Client: I have two sequences to work from. The first is the target, the bacterial protein XisI: MDRIVHYQNLIKHFFESYTSIWMAPPQPPYDIMLAFDDHHRQYMMRELGWTESRRIHRTILHVVLKNDKIWIEEDMTEDGIATYFLEQGVPRNDIVLGFQHPSMRPFTEFAVE
The second is the binder, a nanobody, as it stands at the start: QVQLQESGGGLVQAGGSLRLSCAASGSISSNYIMGWYRQAPGKEREFVAAITSRGEAGYADSVKGRFTISRDNAKNTVYLQMNSLKPEDTAVYYCAVQGLTSPSNQYWGQGTQVTVSS

Here is the predicted structure of the unmutated complex.
């Protein structure tokens, strides 16, 4: 199996599974929207809606496949999606914590780029 | 729940020095980093420096060599020594705490003003 296709499937599986947790009763007052772009290797989960007076329009997860690695650009999950990738056997050197400033990435024990 | 209180800001002449402090109330796990960001009027908030509980520090290129971040784990306090200050360093400086490998729990201070006169 192509490594990129394998990683794409892992990403989409997590996003779909995590969405199911959010949609379980009691349902949240906000919509969860998935945007998968295999061609541009971009994967997003967005939270959309309104409180009484405030717009809810934020990214829960944003993952990009770049240079054969999984870049985590945004991660609002409690345990972190990187934990899931490790459990699925993705090498630490194939994961980049994109939300960390480049100068801090050497200290994460994941890839710097 | 973590609350952050910055101190040490003020007015200083170019070439001068200031030392910022940020004290955290509550427990901070060893997986958290403490750091500093800054925001000038009309600009986006930008990274300045961060430090792990083990003392490993990272810096933005614009401050490297002039600023030093340090941490007292016993007091849950992070410090930013700012030397050779320039007018371009003028901003509100914010203390932040977040997970090193998971950013979902972030805490921000109220900010402290630093003004560097030419």
């Amino acid at each position: 199996m192509d490594r990129i296709v394998h990683y794409q499937n892992l990403i989409k599986h997590f996003f779909e599974s995590y969405t199911s947790i959010w949609m379980a009763p009691p349902q949240p007052p906000y919509d969860i929207m998935l945007a998968f772009d295999d061609h541009h290797r971009q994967y997003m989960m967005r939270e959309l809606g309104w409180t009484e007076s405030r717009r809810i329009h934020r990214t829960i997860l944003h993952v990009v496949l770049k240079n054969d690695k999984i870049w985590i650009e945004e991660d609002m999950t409690e345990d972190g999606i990187a934990t899931y990738f490790l459990e699925q056997g993705v090498p630490r050197n194939d994961i980049v914590l994109g939300f960390q400033h480049p100068s801090m990435r050497p200290f994460t024990e994941f890839a710097v780029e | 729940q973590v609350q952050l209180q910055e101190s040490g800001g003020g007015l200083v002449q170019a070439g001068g020095s200031l030392r910022l402090s940020c004290a955290a109330s509550g427990s901070i796990s060893s997986n958290y980093i403490m750091g500093w960001y800054r925001q000038a009027p009309g600009k986006e908030r930008e990274f300045v420096a961060a430090i792990t509980s083990r003392g490993e520090a990272g810096y933005a290129d614009s401050v490297k060599g002039r600023f030093t971040i340090s941490r007292d784990n016993a007091k849950n306090t992070v410090y930013l020594q700012m030397n050779s200050l320039k007018p371009e360093d003028t901003a509100v400086y914010y203390c932040a705490v977040q997970g090193l490998t998971s950013p979902s729990n972030q805490y921000w201070g109220q900010g402290t003003q630093v003004t560097v006169s030419s």
Where do they meet?

Consultant: Mostly through the nanobody's third loop, CDR3, with help from CDR2. Numbering here simply runs along each chain, not by an antibody scheme. In CDR3, the binder's Gly99 and Leu100 make backbone hydrogen bonds to the target's Gln100, and Leu100 also rests on Thr108. Binder Thr101 sits against Leu97 and Phe110, Pro103 against Asp75 and Phe99, and Ser104 against Met76, with a hydrogen bond to the backbone of Thr77. From CDR2, Ala50 meets Met104, Glu56 meets Phe107, and the backbone of Tyr59 hydrogen-bonds to Ser103. Ile33 in CDR1 also touches Met104, and framework Phe47 covers His101.

Client: How firm is all this?

Consultant: The structures are modelled, and every effect on binding is a prediction drawn from them; nothing here is measured.

Client: Start in CDR2 and CDR3 together. Does combining Arg54Phe, Glu56Ile and Ser102Lys render the binder less effective at binding the target?

Consultant: Yes, far less effective, by prediction. Arg54 and Ser102 start with only slight contacts, to Phe107 and to the Thr77–Gly80 stretch plus Phe99, while Glu56 sits on Phe107. With all three swaps, the model settles on no reliable placement for any of the new side chains, so the contacts can't say which one does the harm. The starting design remains the best design so far.

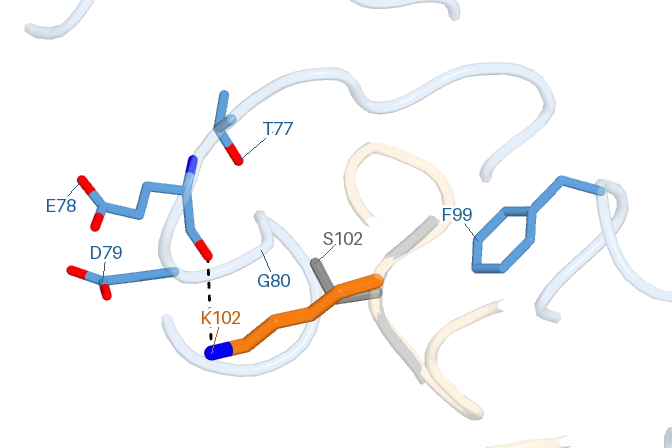
Ser102Lys in close-up, with the old side chain gray, the new one orange and the target's Thr77, Glu78, Asp79, Gly80 and Phe99 blue. The close-ups each come from a single predicted structure, whose polar contacts are dashed; only those that persist from model to model count as bonds in the text.

Client: Next, Glu56Trp with Thr101Leu: keep or toss, binding-wise?

Consultant: Toss; predicted binding is far worse. Trp56 still covers the target's Phe107, and the binder's Gln98 even gains a hydrogen bond to Gln100. Leu101 keeps Phe110 but loses Leu97. That lost contact may contribute, but the two swaps came together, so neither can be blamed alone.

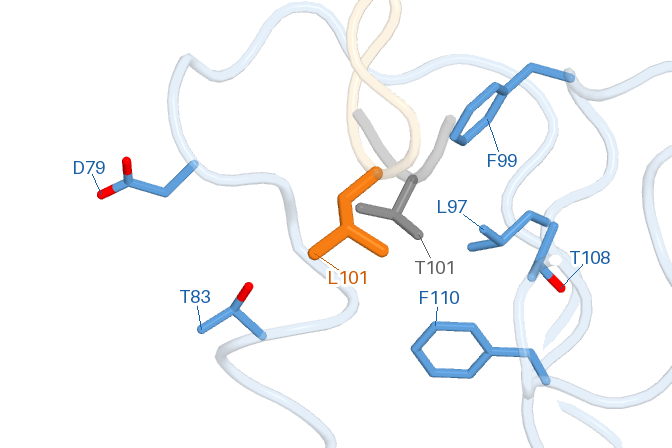
Thr101Leu beside the target's Asp79, Thr83, Leu97, Phe99, Thr108 and Phe110.

Client: Might the Arg54Asn and Glu56Asp variant be expected to bind the target more poorly?

Consultant: No; binding should be about the same. Asn54 loses Arg54's light touch on Phe107, but Asp56 still sits against that ring. Asp keeps Glu's negative charge on a shorter side chain, which probably helps explain the small effect. With no gain, the best design so far is unchanged.

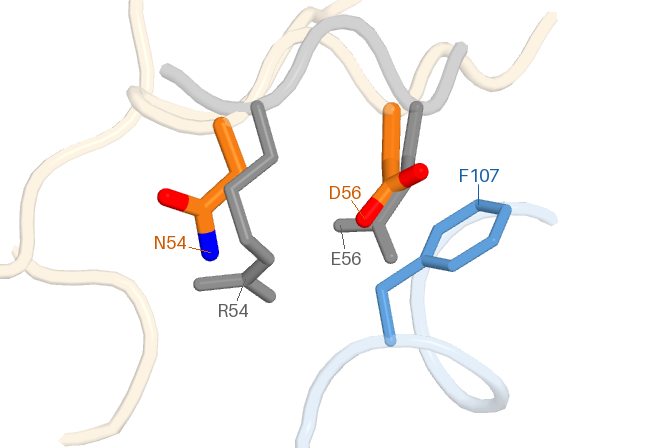
Arg54Asn and Glu56Asp near the target's Phe107.

Client: Does the trio Glu56Leu, Gly99Pro and Thr101Gln cost us anything in binding to the target?

Consultant: Yes, a large predicted loss. There are gains on paper: Gln101 keeps Leu97 and Phe110 and adds a hydrogen bond to the backbone of Thr108, while the binder's Arg54 forms a salt bridge with Glu109. But position 99 gives up its backbone hydrogen bond to Gln100. Proline has no backbone N–H to donate and is rigid, so it is a plausible culprit, though not an isolated one.

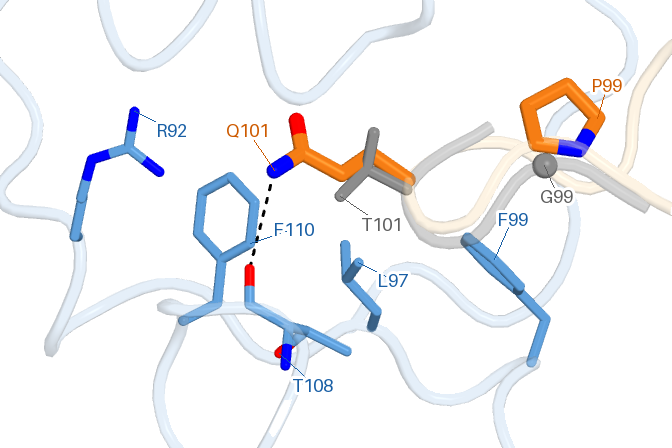
Gly99Pro and Thr101Gln with the target's Arg92, Leu97, Phe99, Thr108 and Phe110.

Client: Does pairing Gly58Met with Ser102Tyr undermine what the running best already does well against the target?

Consultant: Yes, it is predicted to bind worse. Both new side chains find partners: Met58 reaches Met104 and Phe107, and Tyr102 lies against Glu78, Asp79 and Gly80. Elsewhere, though, Phe47 leaves His101, Tyr59 loses its backbone hydrogen bond to Ser103, and Pro103 leaves Asp75. The likely reading is that the added bulk shifts the binder off contacts it already had.

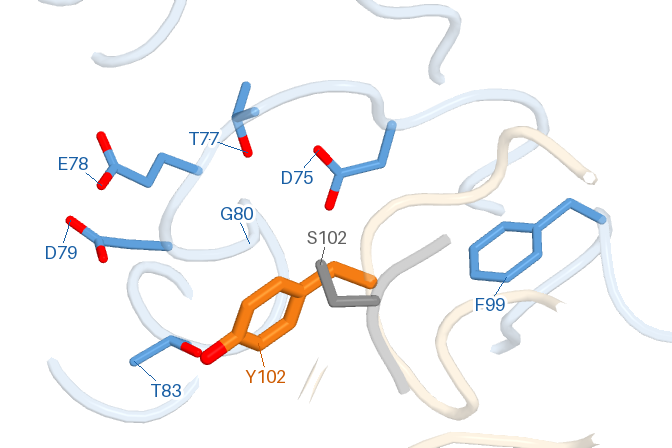
Ser102Tyr against the target's Asp75, Thr77, Glu78, Asp79, Gly80, Thr83 and Phe99.

Client: Now a single swap at the end of CDR3. Does Ser104Ala render the binder less effective at binding the target?

Consultant: No; about equally effective, by prediction. Ser104 touches Met76 and hydrogen-bonds to the backbone of Thr77. Ala104 loses that bond but stays on Met76, so the bond seems to add little. The best design so far keeps Ser104.

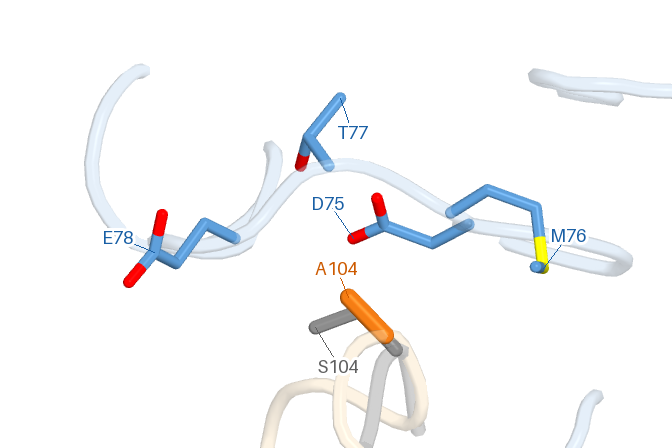
Ser104Ala beside the target's Asp75, Met76, Thr77 and Glu78.

Client: Glu56His, Tyr59Thr and Pro103Trp together: keep or toss, binding-wise?

Consultant: Toss; binding is predicted to worsen. His56 stays on Phe107, and Trp103 stays on Phe99 while pairing backbone to backbone with Asp75. Against that, Thr59 loses the backbone hydrogen bond to Ser103, and Thr101 loses Leu97. Those losses fit the result, but three swaps at once leave the cause open.

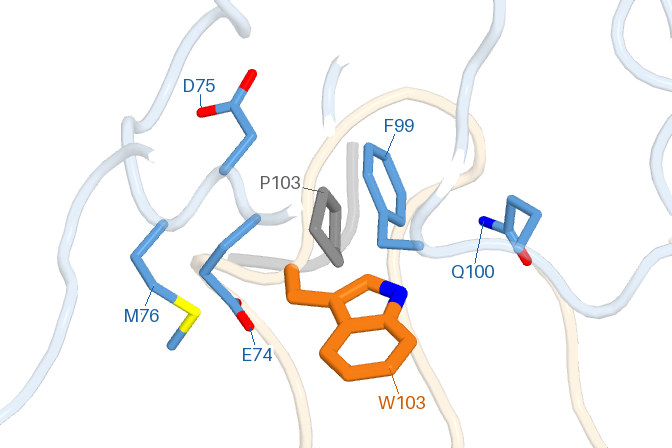
Pro103Trp among the target's Glu74, Asp75, Met76, Phe99 and Gln100.

Client: Might the Gln98Val, Pro103Gly and Ser104Asn variant be expected to bind the target more poorly?

Consultant: No; binding should be about the same. Gln98 only grazed Gln100, and Val98 has no steady contact at all. Gly103 gives up Phe99 but gains a backbone pairing with Asp75. Asn104 trades its hydrogen bond for contact with Met76, Thr77 and Glu78. Gains and losses may roughly cancel, and none of the three is carried forward.

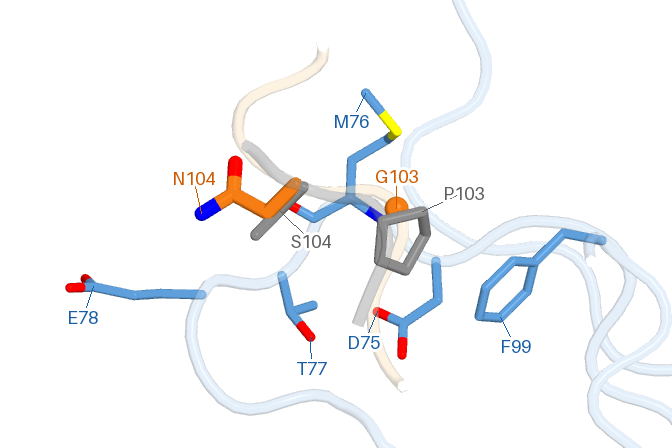
Pro103Gly and Ser104Asn near the target's Asp75, Met76, Thr77, Glu78 and Phe99.

Client: Glu56Tyr on its own, then. Does it cost us anything in binding to the target?

Consultant: Yes, much of the binding is lost, by prediction. Yet Tyr56 still sits on Phe107, and Gln98 gains a hydrogen bond to Gln100. The only listed loss is Thr101's contact with Leu97, which looks too small to explain so large a drop. What the swap plainly removes is a negative charge, though the contacts don't show why that would matter.

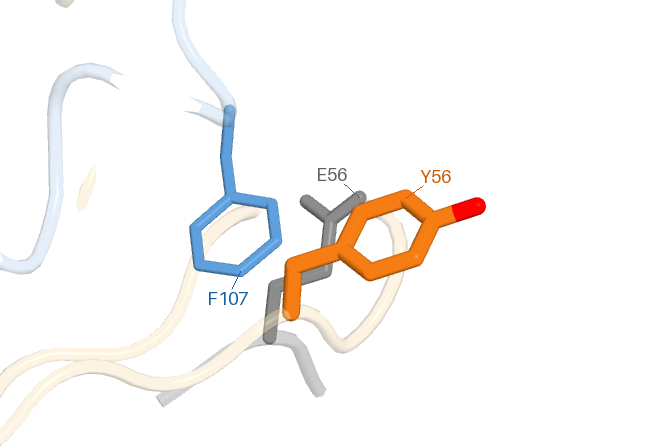
Glu56Tyr at the target's Phe107.

Client: Does the set Gly58Pro, Tyr59Glu and Leu100Ile undermine what the running best already does well against the target?

Consultant: Yes, badly, according to the prediction. Ile100 keeps everything Leu100 had: the backbone hydrogen bond to Gln100 and the contact with Thr108. Pro58 gains Met104 and Phe107, and Arg54 gains a salt bridge with Glu109. But Glu59 has no steady contact, so the link to Ser103 is gone. The trouble more likely lies in CDR2 than at position 100, though the set doesn't prove it.

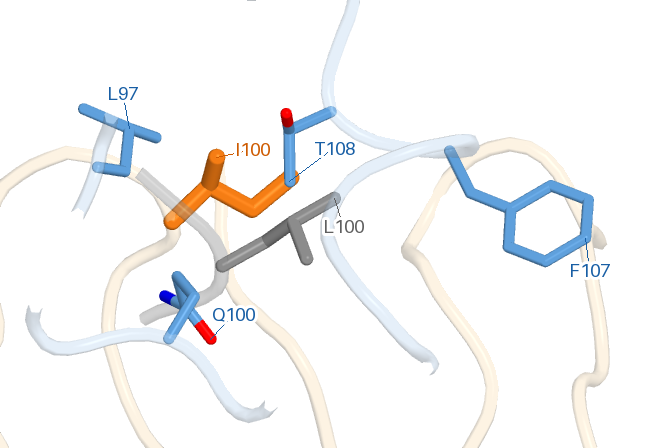
Leu100Ile with the target's Leu97, Gln100, Phe107 and Thr108.

Client: Gly58Ala is the smallest change possible there. Does it render the binder less effective at binding the target?

Consultant: Yes, less effective, by prediction. Gly58 only brushes Ser103, Met104 and Phe107. Ala58 sits firmly on Ser103, but neighbouring Tyr59 loses its backbone hydrogen bond to that same residue. Even one added methyl group may be too much here.

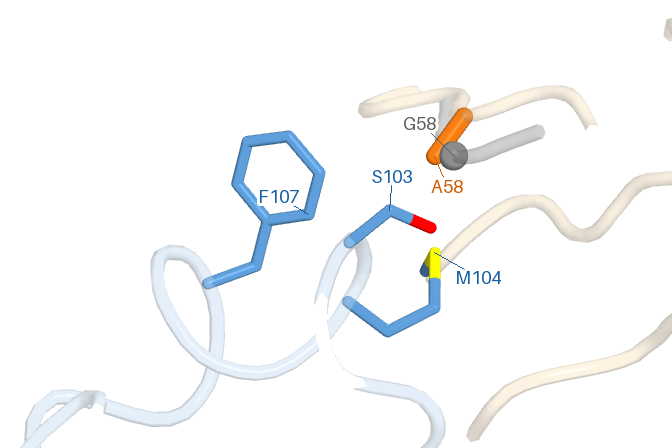
Gly58Ala near the target's Ser103, Met104 and Phe107.

Client: Back to CDR3 with a single swap, Ser102Thr: keep or toss, binding-wise?

Consultant: Keep; binding is predicted to improve. Ser102 made only slight contacts, whereas Thr102 settles against Asp79. Gln98 also gains a hydrogen bond to Gln100, though Thr101 gives up Leu97. Threonine keeps serine's hydroxyl and adds one methyl, probably enough to fill the spot better. Thr102 is carried forward, so this is now the best design so far.

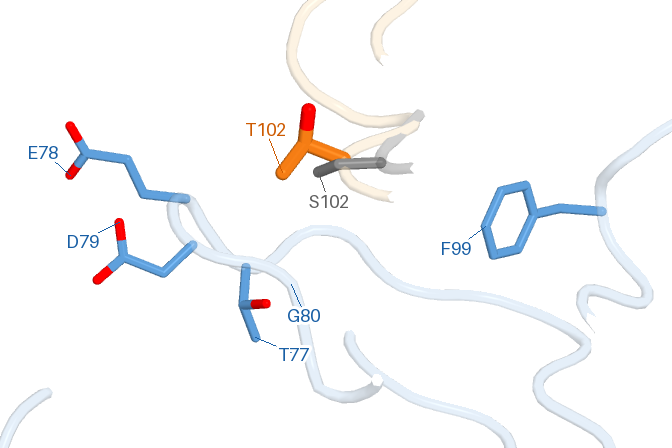
Ser102Thr beside the target's Thr77, Glu78, Asp79, Gly80 and Phe99.

Client: With Thr102 in place, might the Tyr59Arg variant be expected to bind the target more poorly?

Consultant: No; binding should be about the same. Arg59 loses the backbone hydrogen bond and only skims Ser103, while Ile33 picks up contact with Gln100. That gain may offset the loss, which suggests the Tyr59 bond is not decisive by itself. Tyr59 stays.

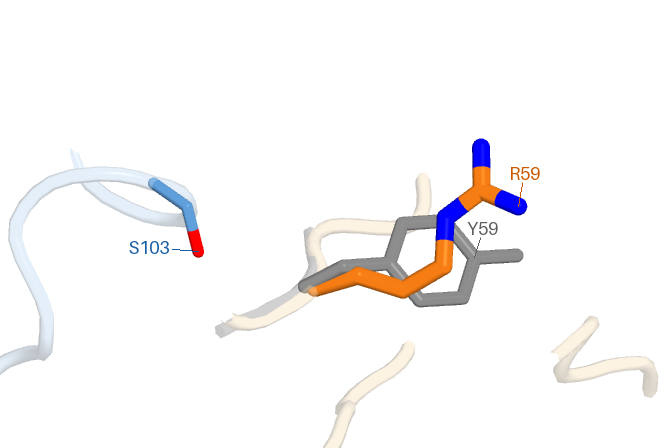
Tyr59Arg at the target's Ser103.

Client: Does Thr101Ile with Pro103Gln cost us anything in binding to the target?

Consultant: No, it is predicted to gain binding. Thr101 was on Ala82 and Phe110; Ile101 moves to Leu97. Gln103 stays on Phe99, swaps Asp75 for Glu74 as its packing partner, and hydrogen-bonds to Asp75's backbone through both its side chain and its own backbone. Thr102 leaves Asp79 but now hydrogen-bonds to the backbones of Asp75 and Thr77. Gln98 loses its bond to Gln100. The new polar links plausibly outweigh that, though the pair can't be separated. Both swaps join Thr102 in the best design so far.

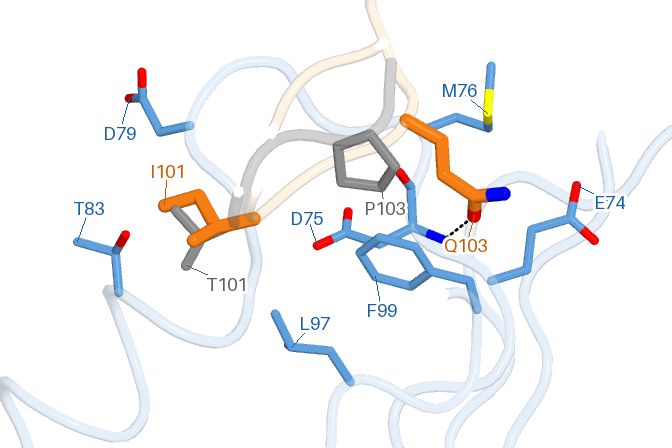
Thr101Ile and Pro103Gln among the target's Glu74, Asp75, Met76, Asp79, Thr83, Leu97 and Phe99.

Client: Does Ile33Leu with Glu56Asp undermine what the running best already does well against the target?

Consultant: No, it keeps pace, with predicted binding about the same. Leu33 has a looser hold on Met104 than Ile33 did, and Arg54 loses a hydrogen bond to the backbone of Phe107. Asp56 still covers Phe107, again with the charge kept. Neither swap is carried forward.

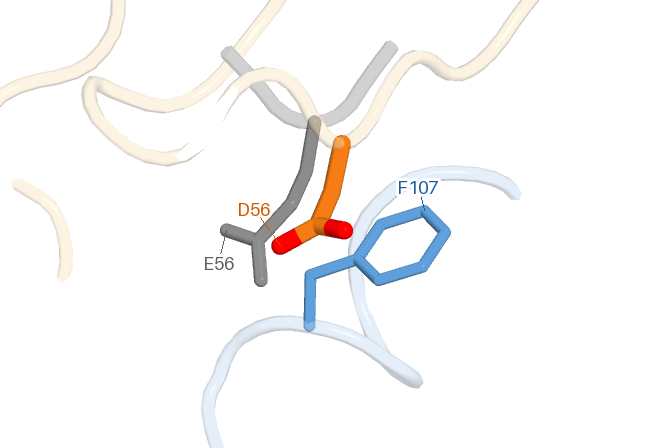
Glu56Asp at the target's Phe107.

Client: Three more in CDR3: Gly99Arg, Leu100Ile and Ser104Ala. Do they render the binder less effective at binding the target?

Consultant: No, more effective, by prediction. Arg99 hydrogen-bonds to the backbone of Glu78 and makes a backbone hydrogen bond to Gln100, where Gly99 had only a slight touch. Ile100 keeps Leu100's contacts, and Ala104 keeps Met76 but not the bond to Thr77. Ile101 shifts from Leu97 to Ala82 and Phe110. Arg99 brings the clearest new contact, and its positive charge probably suits a site rich in acidic residues, but the trio was not split. All three are carried forward.

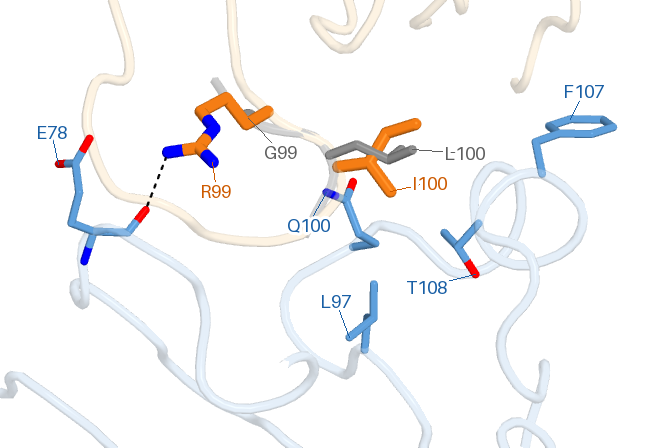
Gly99Arg and Leu100Ile with the target's Glu78, Leu97, Gln100, Phe107 and Thr108.

Client: So where does that leave us?

Consultant: With this last variant as the best overall, predicted to bind far better than the start. It carries six swaps, all in CDR3: Gly99Arg, Leu100Ile, Thr101Ile, Ser102Thr, Pro103Gln and Ser104Ala. Its sequence: QVQLQESGGGLVQAGGSLRLSCAASGSISSNYIMGWYRQAPGKEREFVAAITSRGEAGYADSVKGRFTISRDNAKNTVYLQMNSLKPEDTAVYYCAVQRIITQANQYWGQGTQVTVSS

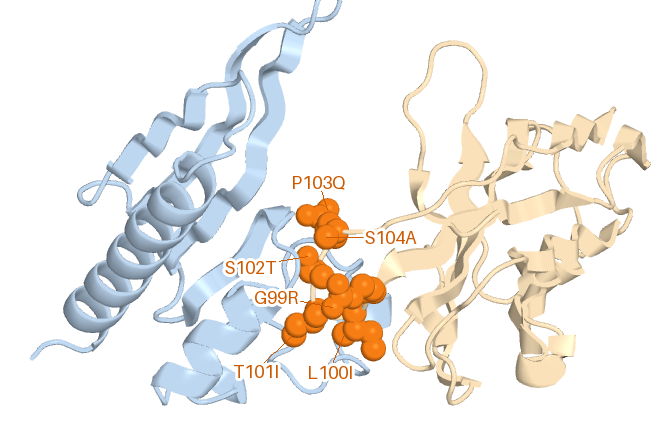
The whole final complex, target pale blue and binder pale orange, with the side chains that differ from the start as orange spheres.

Client: What does this target want from a binder?

Consultant: The predictions favor a CDR3 that runs along the target's 73–80 stretch and reaches Gln100, using modest side chains that can hydrogen-bond to the backbone. At 102, small and hydroxyl-bearing looks best: Thr helps on its own, while Lys and Tyr appear only in losing combinations. At 103, Gln is favored, as part of a winning pair. At 101, Ile came with that same pair, whereas Leu and Gln sat in variants that fared far worse. At 99, Arg looks promising and Pro risky, neither tested alone. Position 100 wants a branched aliphatic, Leu or Ile, and 104 needs little more than a small side chain on Met76.

Client: And CDR2?

Consultant: Keep it quiet. Hold an acid at 56: Asp is tolerated, Tyr alone is far worse, and the other replacements, Ile, Trp, Leu and His, all sit in losing sets. Touching Phe107 is clearly not enough. Keep Gly at 58, since even Ala is predicted to hurt. Tyr59 can become Arg at no clear cost, but Thr and Glu appear only in losing sets. Above all, avoid judging a swap by its new contacts alone; several variants here gain some and are still predicted to bind worse.